Fitting a minibinder to a thiamine pyrophosphate enzyme domain

How can a helical binder cover a surface that mixes small nonpolar residues, aromatic rings and charged groups? Burying nonpolar atoms is favorable, but polar groups stripped of water need new partners. An 80-residue minibinder meets this problem on its target, a thiamine pyrophosphate enzyme N-terminal TPP-binding domain-containing protein. Every structure and outcome here is computed, and none is measured.

Target sequence: MSGTALDTRAARALLTGLVDHGFTLATGVPCSLLAGAFTLLEDTGSDPDLAGLRYVPAPREDSAIGIASGAAVAGERAVVLMQNSGLGYSLNVLTSFNLIYDVPVLLVVSWRGHDGNDAVEHDVIGAELLNLLDLFALPHTVLDHADVAGSVTAVLAQMEQHGRCSVLVVREGI

Starting binder: MKKKKKGMSKSEATEQTKVNITEHVSMALNSVGAYIQVLFGDAGGGLSDDEEKYMKKILEKALKMIEKIIKKNLEKAAEY

Here is the predicted structure of the unmutated complex.
Amino acid sequence: MSGTALDTRAARALLTGLVDHGFTLATGVPCSLLAGAFTLLEDTGSDPDLAGLRYVPAPREDSAIGIASGAAVAGERAVVLMQNSGLGYSLNVLTSFNLIYDVPVLLVVSWRGHDGNDAVEHDVIGAELLNLLDLFALPHTVLDHADVAGSVTAVLAQMEQHGRCSVLVVREGI
Amino acid sequence: MKKKKKGMSKSEATEQTKVNITEHVSMALNSVGAYIQVLFGDAGGGLSDDEEKYMKKILEKALKMIEKIIKKNLEKAAEY
């Protein structure tokens, strides 16, 4: 399948944008809407544009935030990729640690159920994702597939301005 | 904002502060440990000199985070 059935151009723009902004670690839990990104992440060592980005899969979303937070404490920039349901696992660590002590990590969150045309278990989180982010004052940008680099710049500007974990929301598959 | 201490004695506030510090220091150490494992978990036969220098830098930053956690909790406790 080595790329013949999968258009990874948006995912590549995202990941190269992060490398260009000094990100050195990506972690997370694979999910279908982010399949292109995870395909690229599993092969960063052999990709000259992504070789500076280390990928570590995590068994669960809160563990991924733990790994990324350790990198952030160490002075590195780290991204966590997950499905929106993974924010439930993540709220404890985010509200008890990252948001209290200003340990900023970028989250790339796929938005399952945003249009209601998805599996039923996504109806609640899909309808409420942006409200949830607003409730905890998590800055966020919805990825514009026509301007991935601009979306990356926008969410990172918010992250720098606020010193907080920030969220790039992905409505459509990358 | 100072929270009214309805039902919380001075002894209870001190104990809550200890619990918070213990839990949050543990979270910081676990996170840094997980990152160290990512970086160096395959280092059979030990660390290079450059890896040891970077490890020491990471640990110094972890100590500063621990100090930040303690300071913030003590400042919050003074508001009780």
């Amino acid at each position: 399948m080595s790329g013949t059935a999968l258009d990874t151009r948006a995912a590549r723009a995202l990941l190269t944008g992060l490398v260009d902004h000094g990100f050195t670690l990506a972690t997370g839990v694979p999910c279908s809407l982010l399949a292109g990104a995870f395909t690229l992440l599993e092969d960063t060592g052999s990709d000259p544009d992504l070789a500076g980005l280390r990928y570590v899969p995590a068994p669960r979303e809160d563990s991924a935030i733990g790994i990324a937070s350790g990198a952030a404490v160490a002075g590195e920039r780290a991204v966590v990729l997950m499905q929106n349901s993974g924010l439930g696992y993540s709220l404890n660590v985010l509200t008890s640690f990252n948001l209290i002590y200003d340990v900023p990590v970028l989250l790339v969150v796929s938005w399952r159920g945003h249009d209601g045309n998805d599996a039923v278990e996504h109806d609640v989180i899909g309808a409420e994702l942006l409200n949830l982010l607003d409730l905890f004052a998590l800055p966020h940008t919805v990825l514009d597939h026509a301007d991935v680099a601009g979306s990356v710049t926008a969410v990172l500007a918010q992250m720098e301005q606020h010193g907080r974990c920030s969220v790039l929301v992905v409505r459509e598959g990358i | 904002m100072k929270k009214k201490k309805k039902g919380m004695s001075k002894s209870e506030a001190t104990e809550q502060t200890k619990v918070n510090i213990t839990e949050h220091v543990s979270m910081a150490l676990n996170s840094v440990g997980a990152y160290i494992q990512v970086l160096f978990g395959d280092a059979g036969g030990g660390l290079s000199d450059d890896e040891e220098k970077y490890m020491k830098k990471i640990l110094e930053k972890a100590l500063k985070m621990i100090e930040k956690i303690i300071k913030k909790n003590l400042e919050k406790a003074a508001e009780y």

All mutations are in the binder. Each mutant is made from the running best, initially the starting binder, and compared with it.

1. Q: Binder Tyr35 rests on target Leu25, Gly70, Ala71 and Ala74, while binder Lys72 touches target Ile100 and Tyr101 and hydrogen-bonds to the Ile100 backbone. Do Tyr35Met and Lys72Trp reduce predicted affinity? A: Yes, greatly. No reliable complex emerges. Losing the ring, the hydrogen bond or both may be responsible.

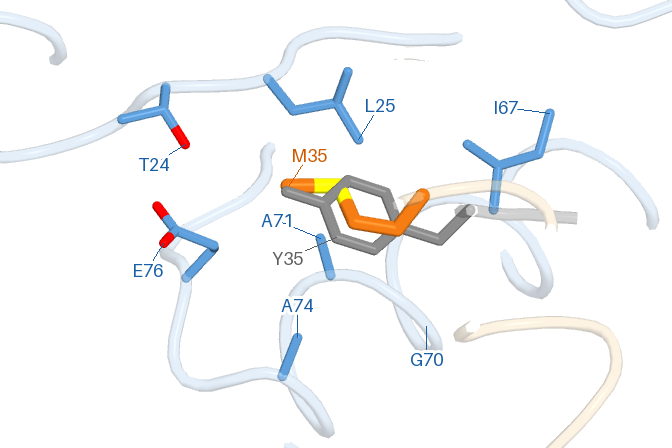
Tyr35Met is shown near target Leu25, Gly70 and Ala74, with the old side chain gray, the new one orange and target residues blue. The close-ups each come from a single predicted structure, whose polar contacts are dashed; the description keeps to bonds found in a majority of the models.

2. Q: Binder Ala28 touches target Phe97, binder Tyr35 covers the patch around target Gly70, and binder Ala43, in a loop, makes no lasting contact. Do Ala28Leu, Tyr35Phe and Ala43Ser give better predicted affinity than the running best has? A: Yes, and all three carry forward. Leu28 reaches target Val73 as well as Phe97, plausibly filling space that alanine leaves empty. Phe35 keeps the patch and adds target Glu76, while Ser43 stays unengaged. Elsewhere, binder Lys68 gains a salt bridge to target Asp102, and binder Ser31 loses contact with target Ser69. No single mutation can be credited.

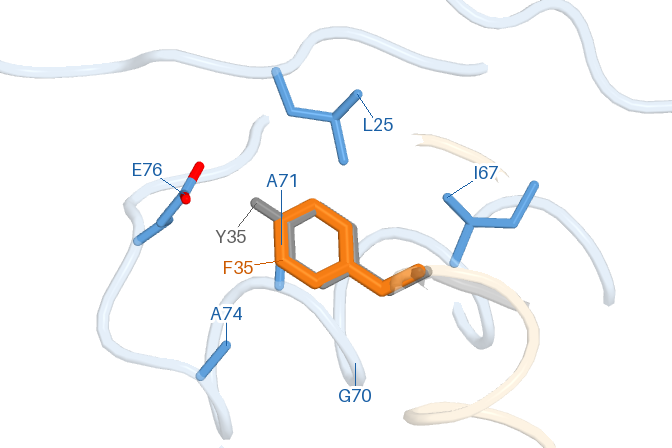
Tyr35Phe is shown with target Leu25, Gly70, Ala74 and Glu76.

3. Q: Binder Phe35 covers its patch, Tyr54 hydrogen-bonds to target Glu76, and binder Met65 touches target Val103. Is it correct that the Phe35Tyr, Tyr54Lys, Met65Phe mutant outperforms the running best in predicted binding? A: No, it underperforms. Tyr35 now hydrogen-bonds to target Glu76, which Lys54 only grazes, and Phe65 contacts target Val73, Phe97, Tyr101 and Val103. However, binder Val32 loses target Val73 and the Lys68 salt bridge disappears, so the new ring may be displacing its neighbors.

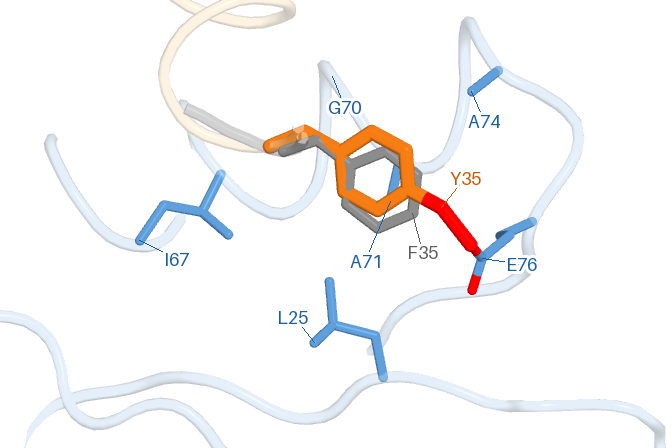
Phe35Tyr is shown with target Leu25, Ala74 and Glu76.

4. Q: Binder Phe35 lies on a mostly nonpolar patch, and binder Lys68 touches target Tyr101, bonds to its backbone and pairs with target Asp102. Do Phe35Asp and Lys68Leu reduce predicted affinity? A: Yes, sharply. The binder cannot be placed with confidence. Aspartate is costly to bury and leucine cannot form a salt bridge, so either could contribute.

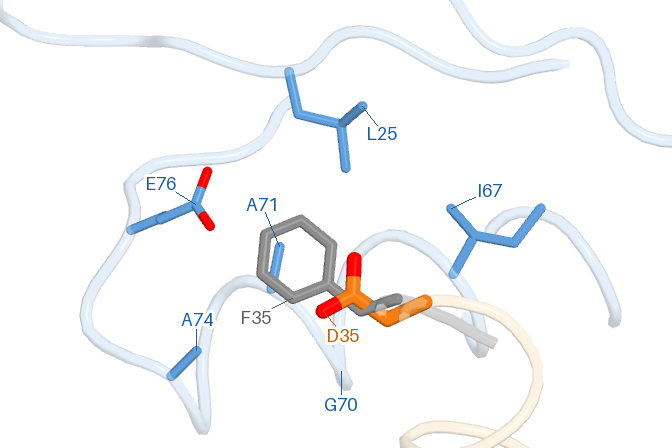
Phe35Asp is shown with target Leu25, Gly70 and Glu76.

5. Q: Binder His24 leans on target Tyr101 and hydrogen-bonds to it, while binder Leu39 brushes target Arg54. Do His24Phe and Leu39Asp give better predicted affinity? A: No, far poorer. The bound arrangement becomes uncertain. Phenylalanine cannot replace histidine's hydrogen bond, and aspartate may weaken the first helix despite the opposite charge nearby.

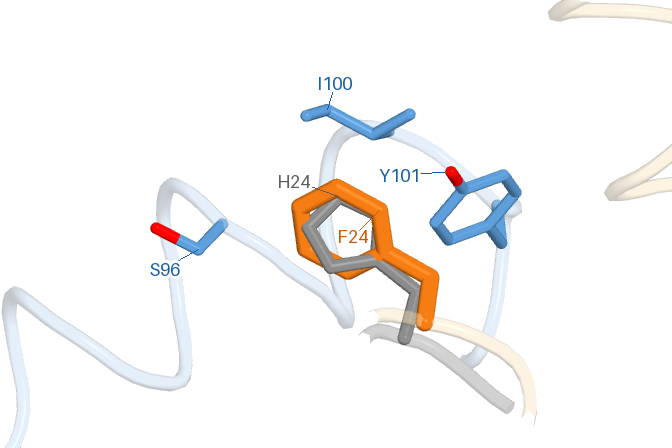
His24Phe is shown with target Ser96, Ile100 and Tyr101.

6. Q: Binder Leu28 spans target Val73 and Phe97, and binder Phe35 covers the patch around target Gly70. Is it correct that the Leu28Ala, Phe35Tyr mutant outperforms the running best in modelled binding? A: No, it underperforms. Ala28 loses target Val73 while Tyr35 keeps the patch. Binder Ser31 and Met65 gain target Ser69 and Phe97, respectively. Only Ser43 now differs from the start, which suggests that Leu28, Phe35 or both contribute to the earlier gain.

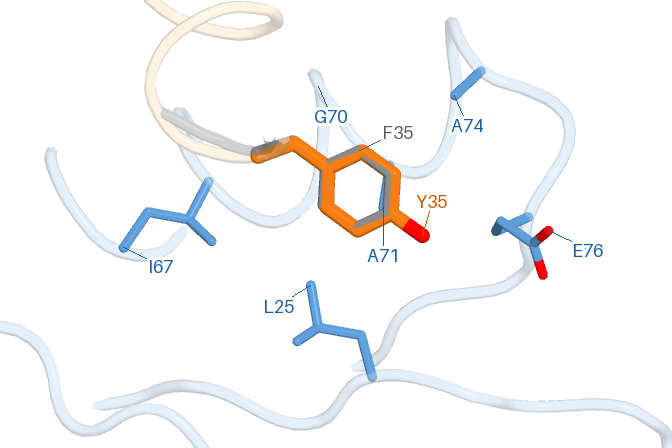
Phe35Tyr is shown with target Gly70, Ala71 and Ala74.

7. Q: Binder Leu28 sits against target Val73 and Phe97, and binder Ala62 just reaches the same valine from the second helix. Do Leu28Tyr and Ala62Ile reduce predicted affinity? A: Yes, by a wide margin. No dependable complex is predicted. Enlarging two side chains beside one valine probably overcrowds the space.

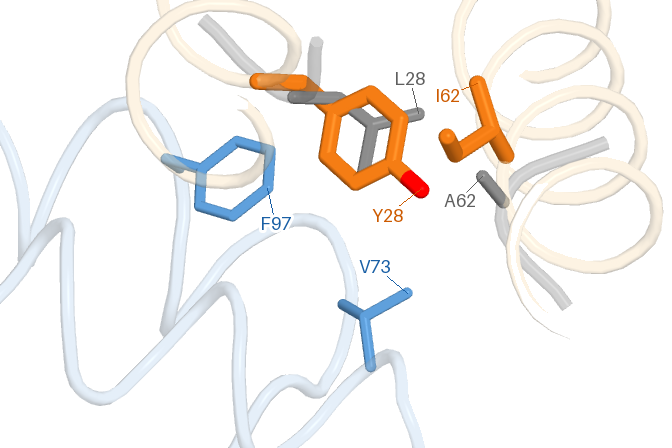
Leu28Tyr and Ala62Ile are shown with target Val73 and Phe97.

8. Q: Binder Ala34 grazes target Ile67, binder Phe35 covers the adjoining patch, and binder Tyr54 hydrogen-bonds to target Glu76. Do Ala34Ile, Phe35Tyr and Tyr54Met give better predicted affinity? A: No, much poorer. The binder has no clear placement. Earlier designs with Tyr35 still dock, so crowding by Ile34 or loss of the Tyr54 bond seems a likelier cause.

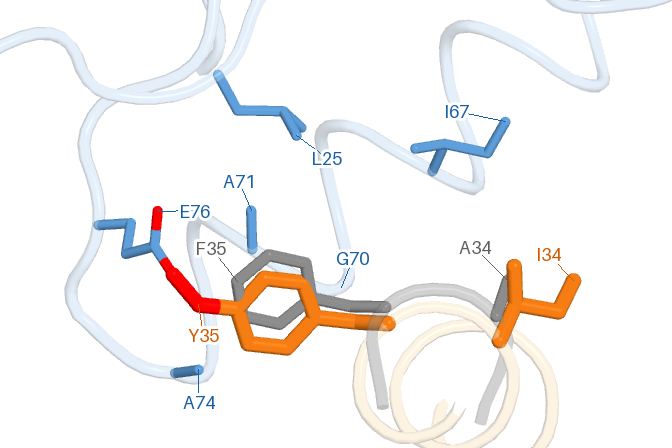
Phe35Tyr and Ala34Ile are shown with target Ile67, Gly70 and Glu76.

9. Q: Binder Lys18 and Ile66, on the first and second helices, make no persistent target contact. Is it correct that the Lys18Glu, Ile66Ala mutant outperforms the running best in predicted binding? A: Correct, and it becomes the running best. Neither new residue engages the target, so contacts do not explain the gain. An effect on the binder's charge or helix packing is possible.

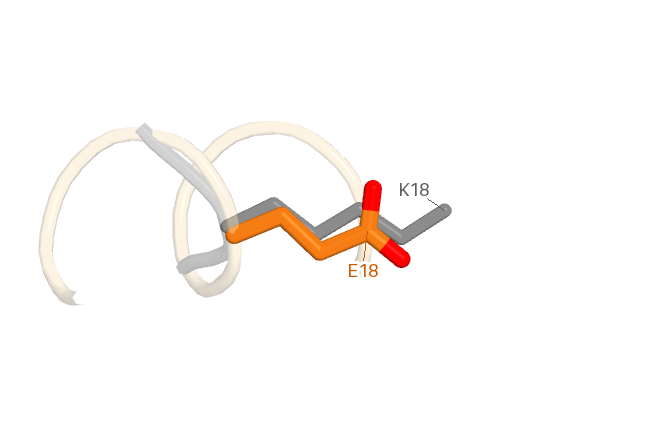
Lys18Glu is shown with no target residue near enough to draw.

10. Q: Binder Leu28 contacts target Val73 and Phe97, while binder Lys68 engages target Tyr101 and Asp102. Do Leu28Ala and Lys68Arg reduce predicted affinity? A: Yes, they do. Ala28 again loses target Val73. Arg68 keeps the hydrogen bond to the target Tyr101 backbone but loses the packing and salt bridge, although binder Met65 now touches that tyrosine. Either mutation could matter, and keeping a charge evidently need not keep an ion pair.

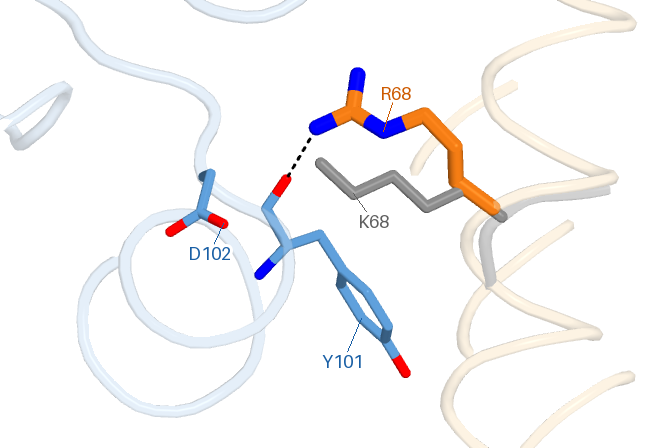
Lys68Arg is shown with target Tyr101 and Asp102.

11. Q: Binder Leu28 meets nonpolar target Val73 and Phe97, and binder Lys72 lies along target Ile100 and Tyr101. Do Leu28Glu and Lys72Arg give better predicted affinity? A: No, far poorer. No trustworthy complex results. Burying a carboxylate among nonpolar groups is a likely penalty, though the arginine may also contribute.

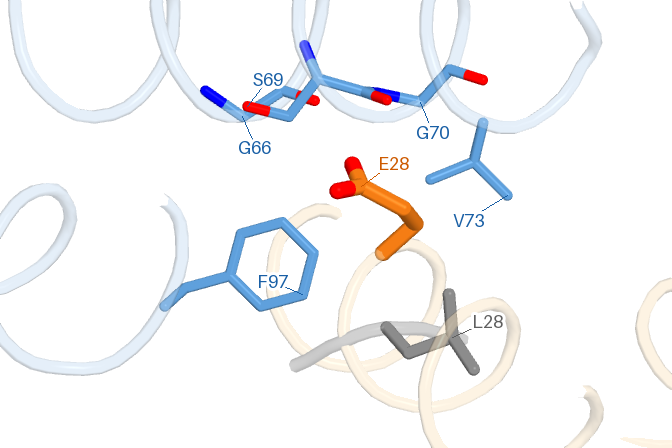
Leu28Glu is shown with target Ser69, Val73 and Phe97.

12. Q: Binder His24 and Lys72 hydrogen-bond to target Tyr101 and the Ile100 backbone, respectively, and binder Phe35 covers its patch. Is it correct that the His24Asn, Phe35Asn, Lys72Met mutant outperforms the running best in computed binding? A: No, it falls far short. Its position on the target is unresolved, plausibly because two rings and a hydrogen-bonding amine disappear together.

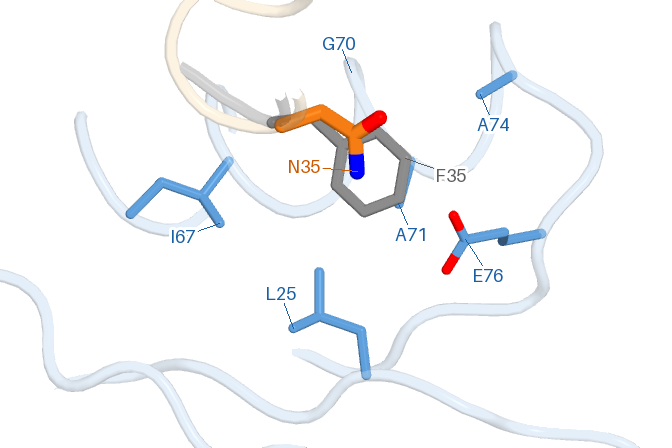
Phe35Asn is shown with target Leu25, Gly70 and Ala74.

13. Q: Binder Ala34 lightly touches target Ile67, and binder Asn73 hydrogen-bonds to target Tyr101. Do Ala34Ser and Asn73Asp reduce predicted affinity? A: No, they leave it about level, and neither carries forward. Ser34 settles against target Ile67 and Asp73 keeps the hydrogen bond. Both replacements are close in size to the originals, which may explain the tolerance.

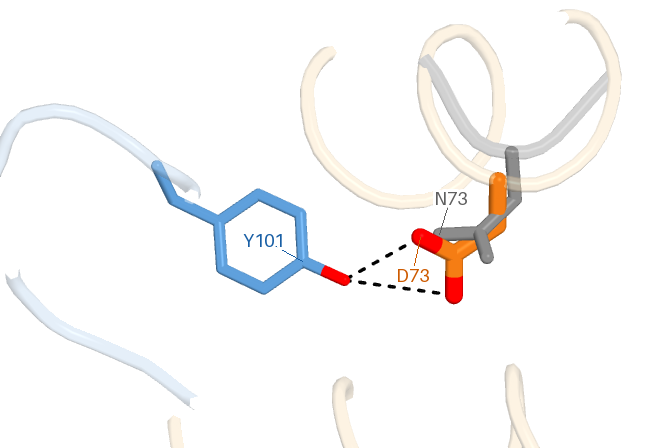
Asn73Asp is shown with target Tyr101.

14. Q: Binder Gln37 and Glu51 sit in helices without regular target contact. Do Gln37Glu and Glu51Asp give better predicted affinity? A: No, much poorer. No convincing complex forms, and contacts offer no explanation. The added charge or aspartate's low helix propensity might unsettle the binder.

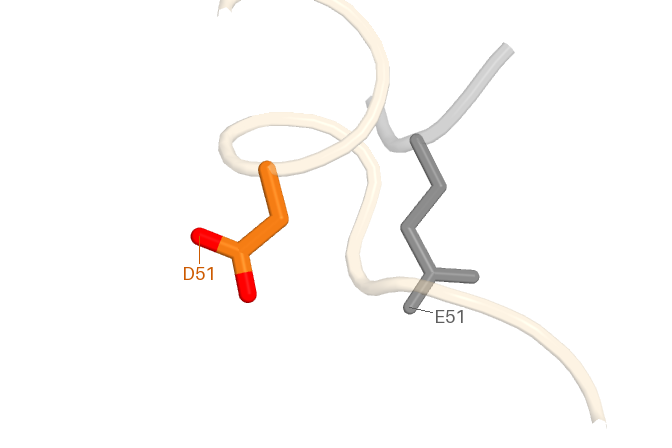
Glu51Asp is shown with the mutant laid onto the earlier design's pose and no target residue near enough to draw.

15. Q: Binder Ala62 skims target Val73, and binder Ile69 rests on target Tyr101. Is it correct that the Ala62Lys, Ile69Val mutant outperforms the running best in predicted binding? A: No, it underperforms greatly. Both residues keep their partners, so contacts do not account for the drop. Lysine may fit poorly beside the nonpolar target Val73, or Val69 may cover the tyrosine less fully.

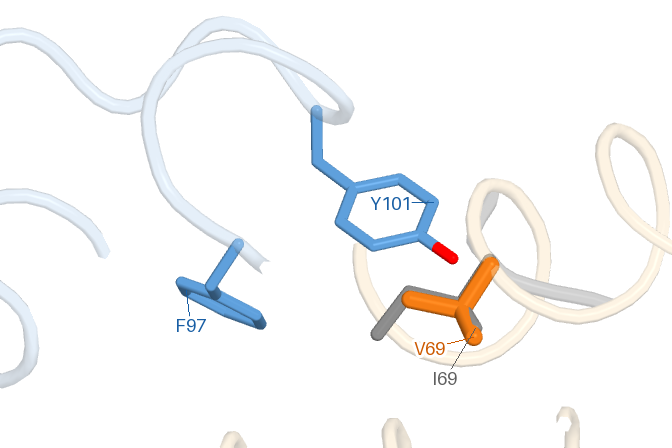
Ile69Val is shown with target Phe97 and Tyr101.

16. Q: Binder Met55 has no stable target contact, while binder Met65 lies against target Val73 and Val103. Do Met55Arg and Met65Leu reduce predicted affinity? A: No, they raise it, and both are kept. Arg55 remains unengaged, and Leu65 only brushes target Val73, Phe97, Tyr101 and Val103. These contacts do not explain the gain, which might arise within the second helix.

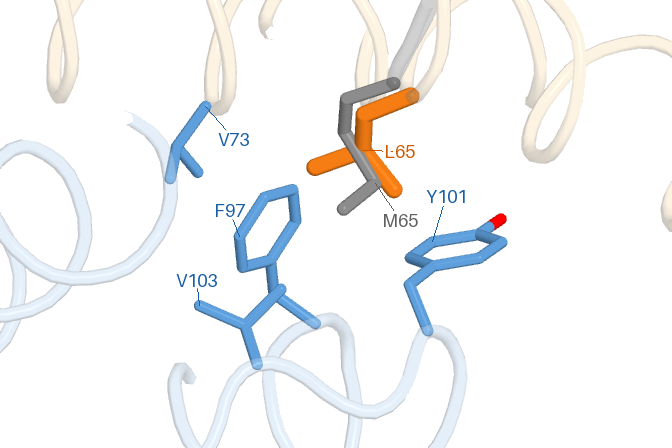
Met65Leu is shown with target Val73, Phe97, Tyr101 and Val103.

The best design overall carries Lys18Glu, Ala28Leu, Tyr35Phe, Ala43Ser, Met55Arg, Met65Leu and Ile66Ala. Its interface is modelled with confidence, and it is predicted to bind far better than the start.

Final binder: MKKKKKGMSKSEATEQTEVNITEHVSMLLNSVGAFIQVLFGDSGGGLSDDEEKYRKKILEKALKLAEKIIKKNLEKAAEY

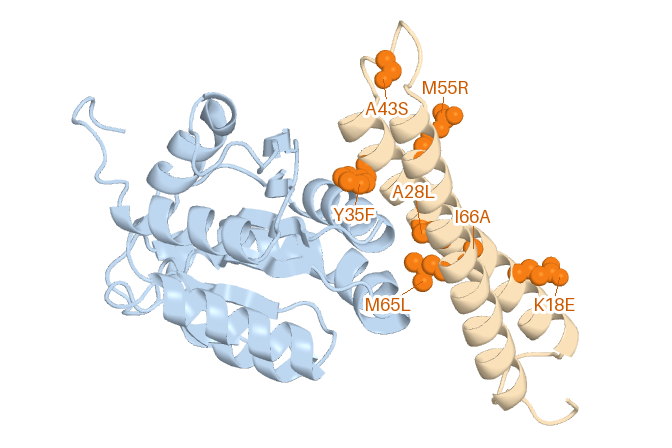
The final complex is shown with the target pale blue, the binder pale orange and side chains that differ from the start as orange spheres.

The predictions favor a closely fitted nonpolar center, with binder Leu28 across target Val73 and Phe97 and binder Phe35 over target Leu25, Gly70, Ala71 and Ala74. Binder Met27, Val32, Val38, Ile58 and Ile69 extend this surface.

Around it, they favor polar side chains with specific partners. Binder His24 and Asn73 hydrogen-bond to target Tyr101, and binder Tyr54 to target Glu76. Binder Ser31, Lys61, Lys68 and Lys72 bond to the target backbone at Gly66, Ala74, Tyr101 and Ile100, respectively, and Lys68 also pairs with target Asp102.

Because the mutations come in groups, the warnings are tentative. On the binder, the predictions disfavor alanine, tyrosine or glutamate at 28, nonaromatic residues at 35, larger side chains at 62, and replacements at 24, 54, 68 and 72. They also suggest that extra contacts alone do not improve a design, and that residues away from the interface deserve as much care as those within it.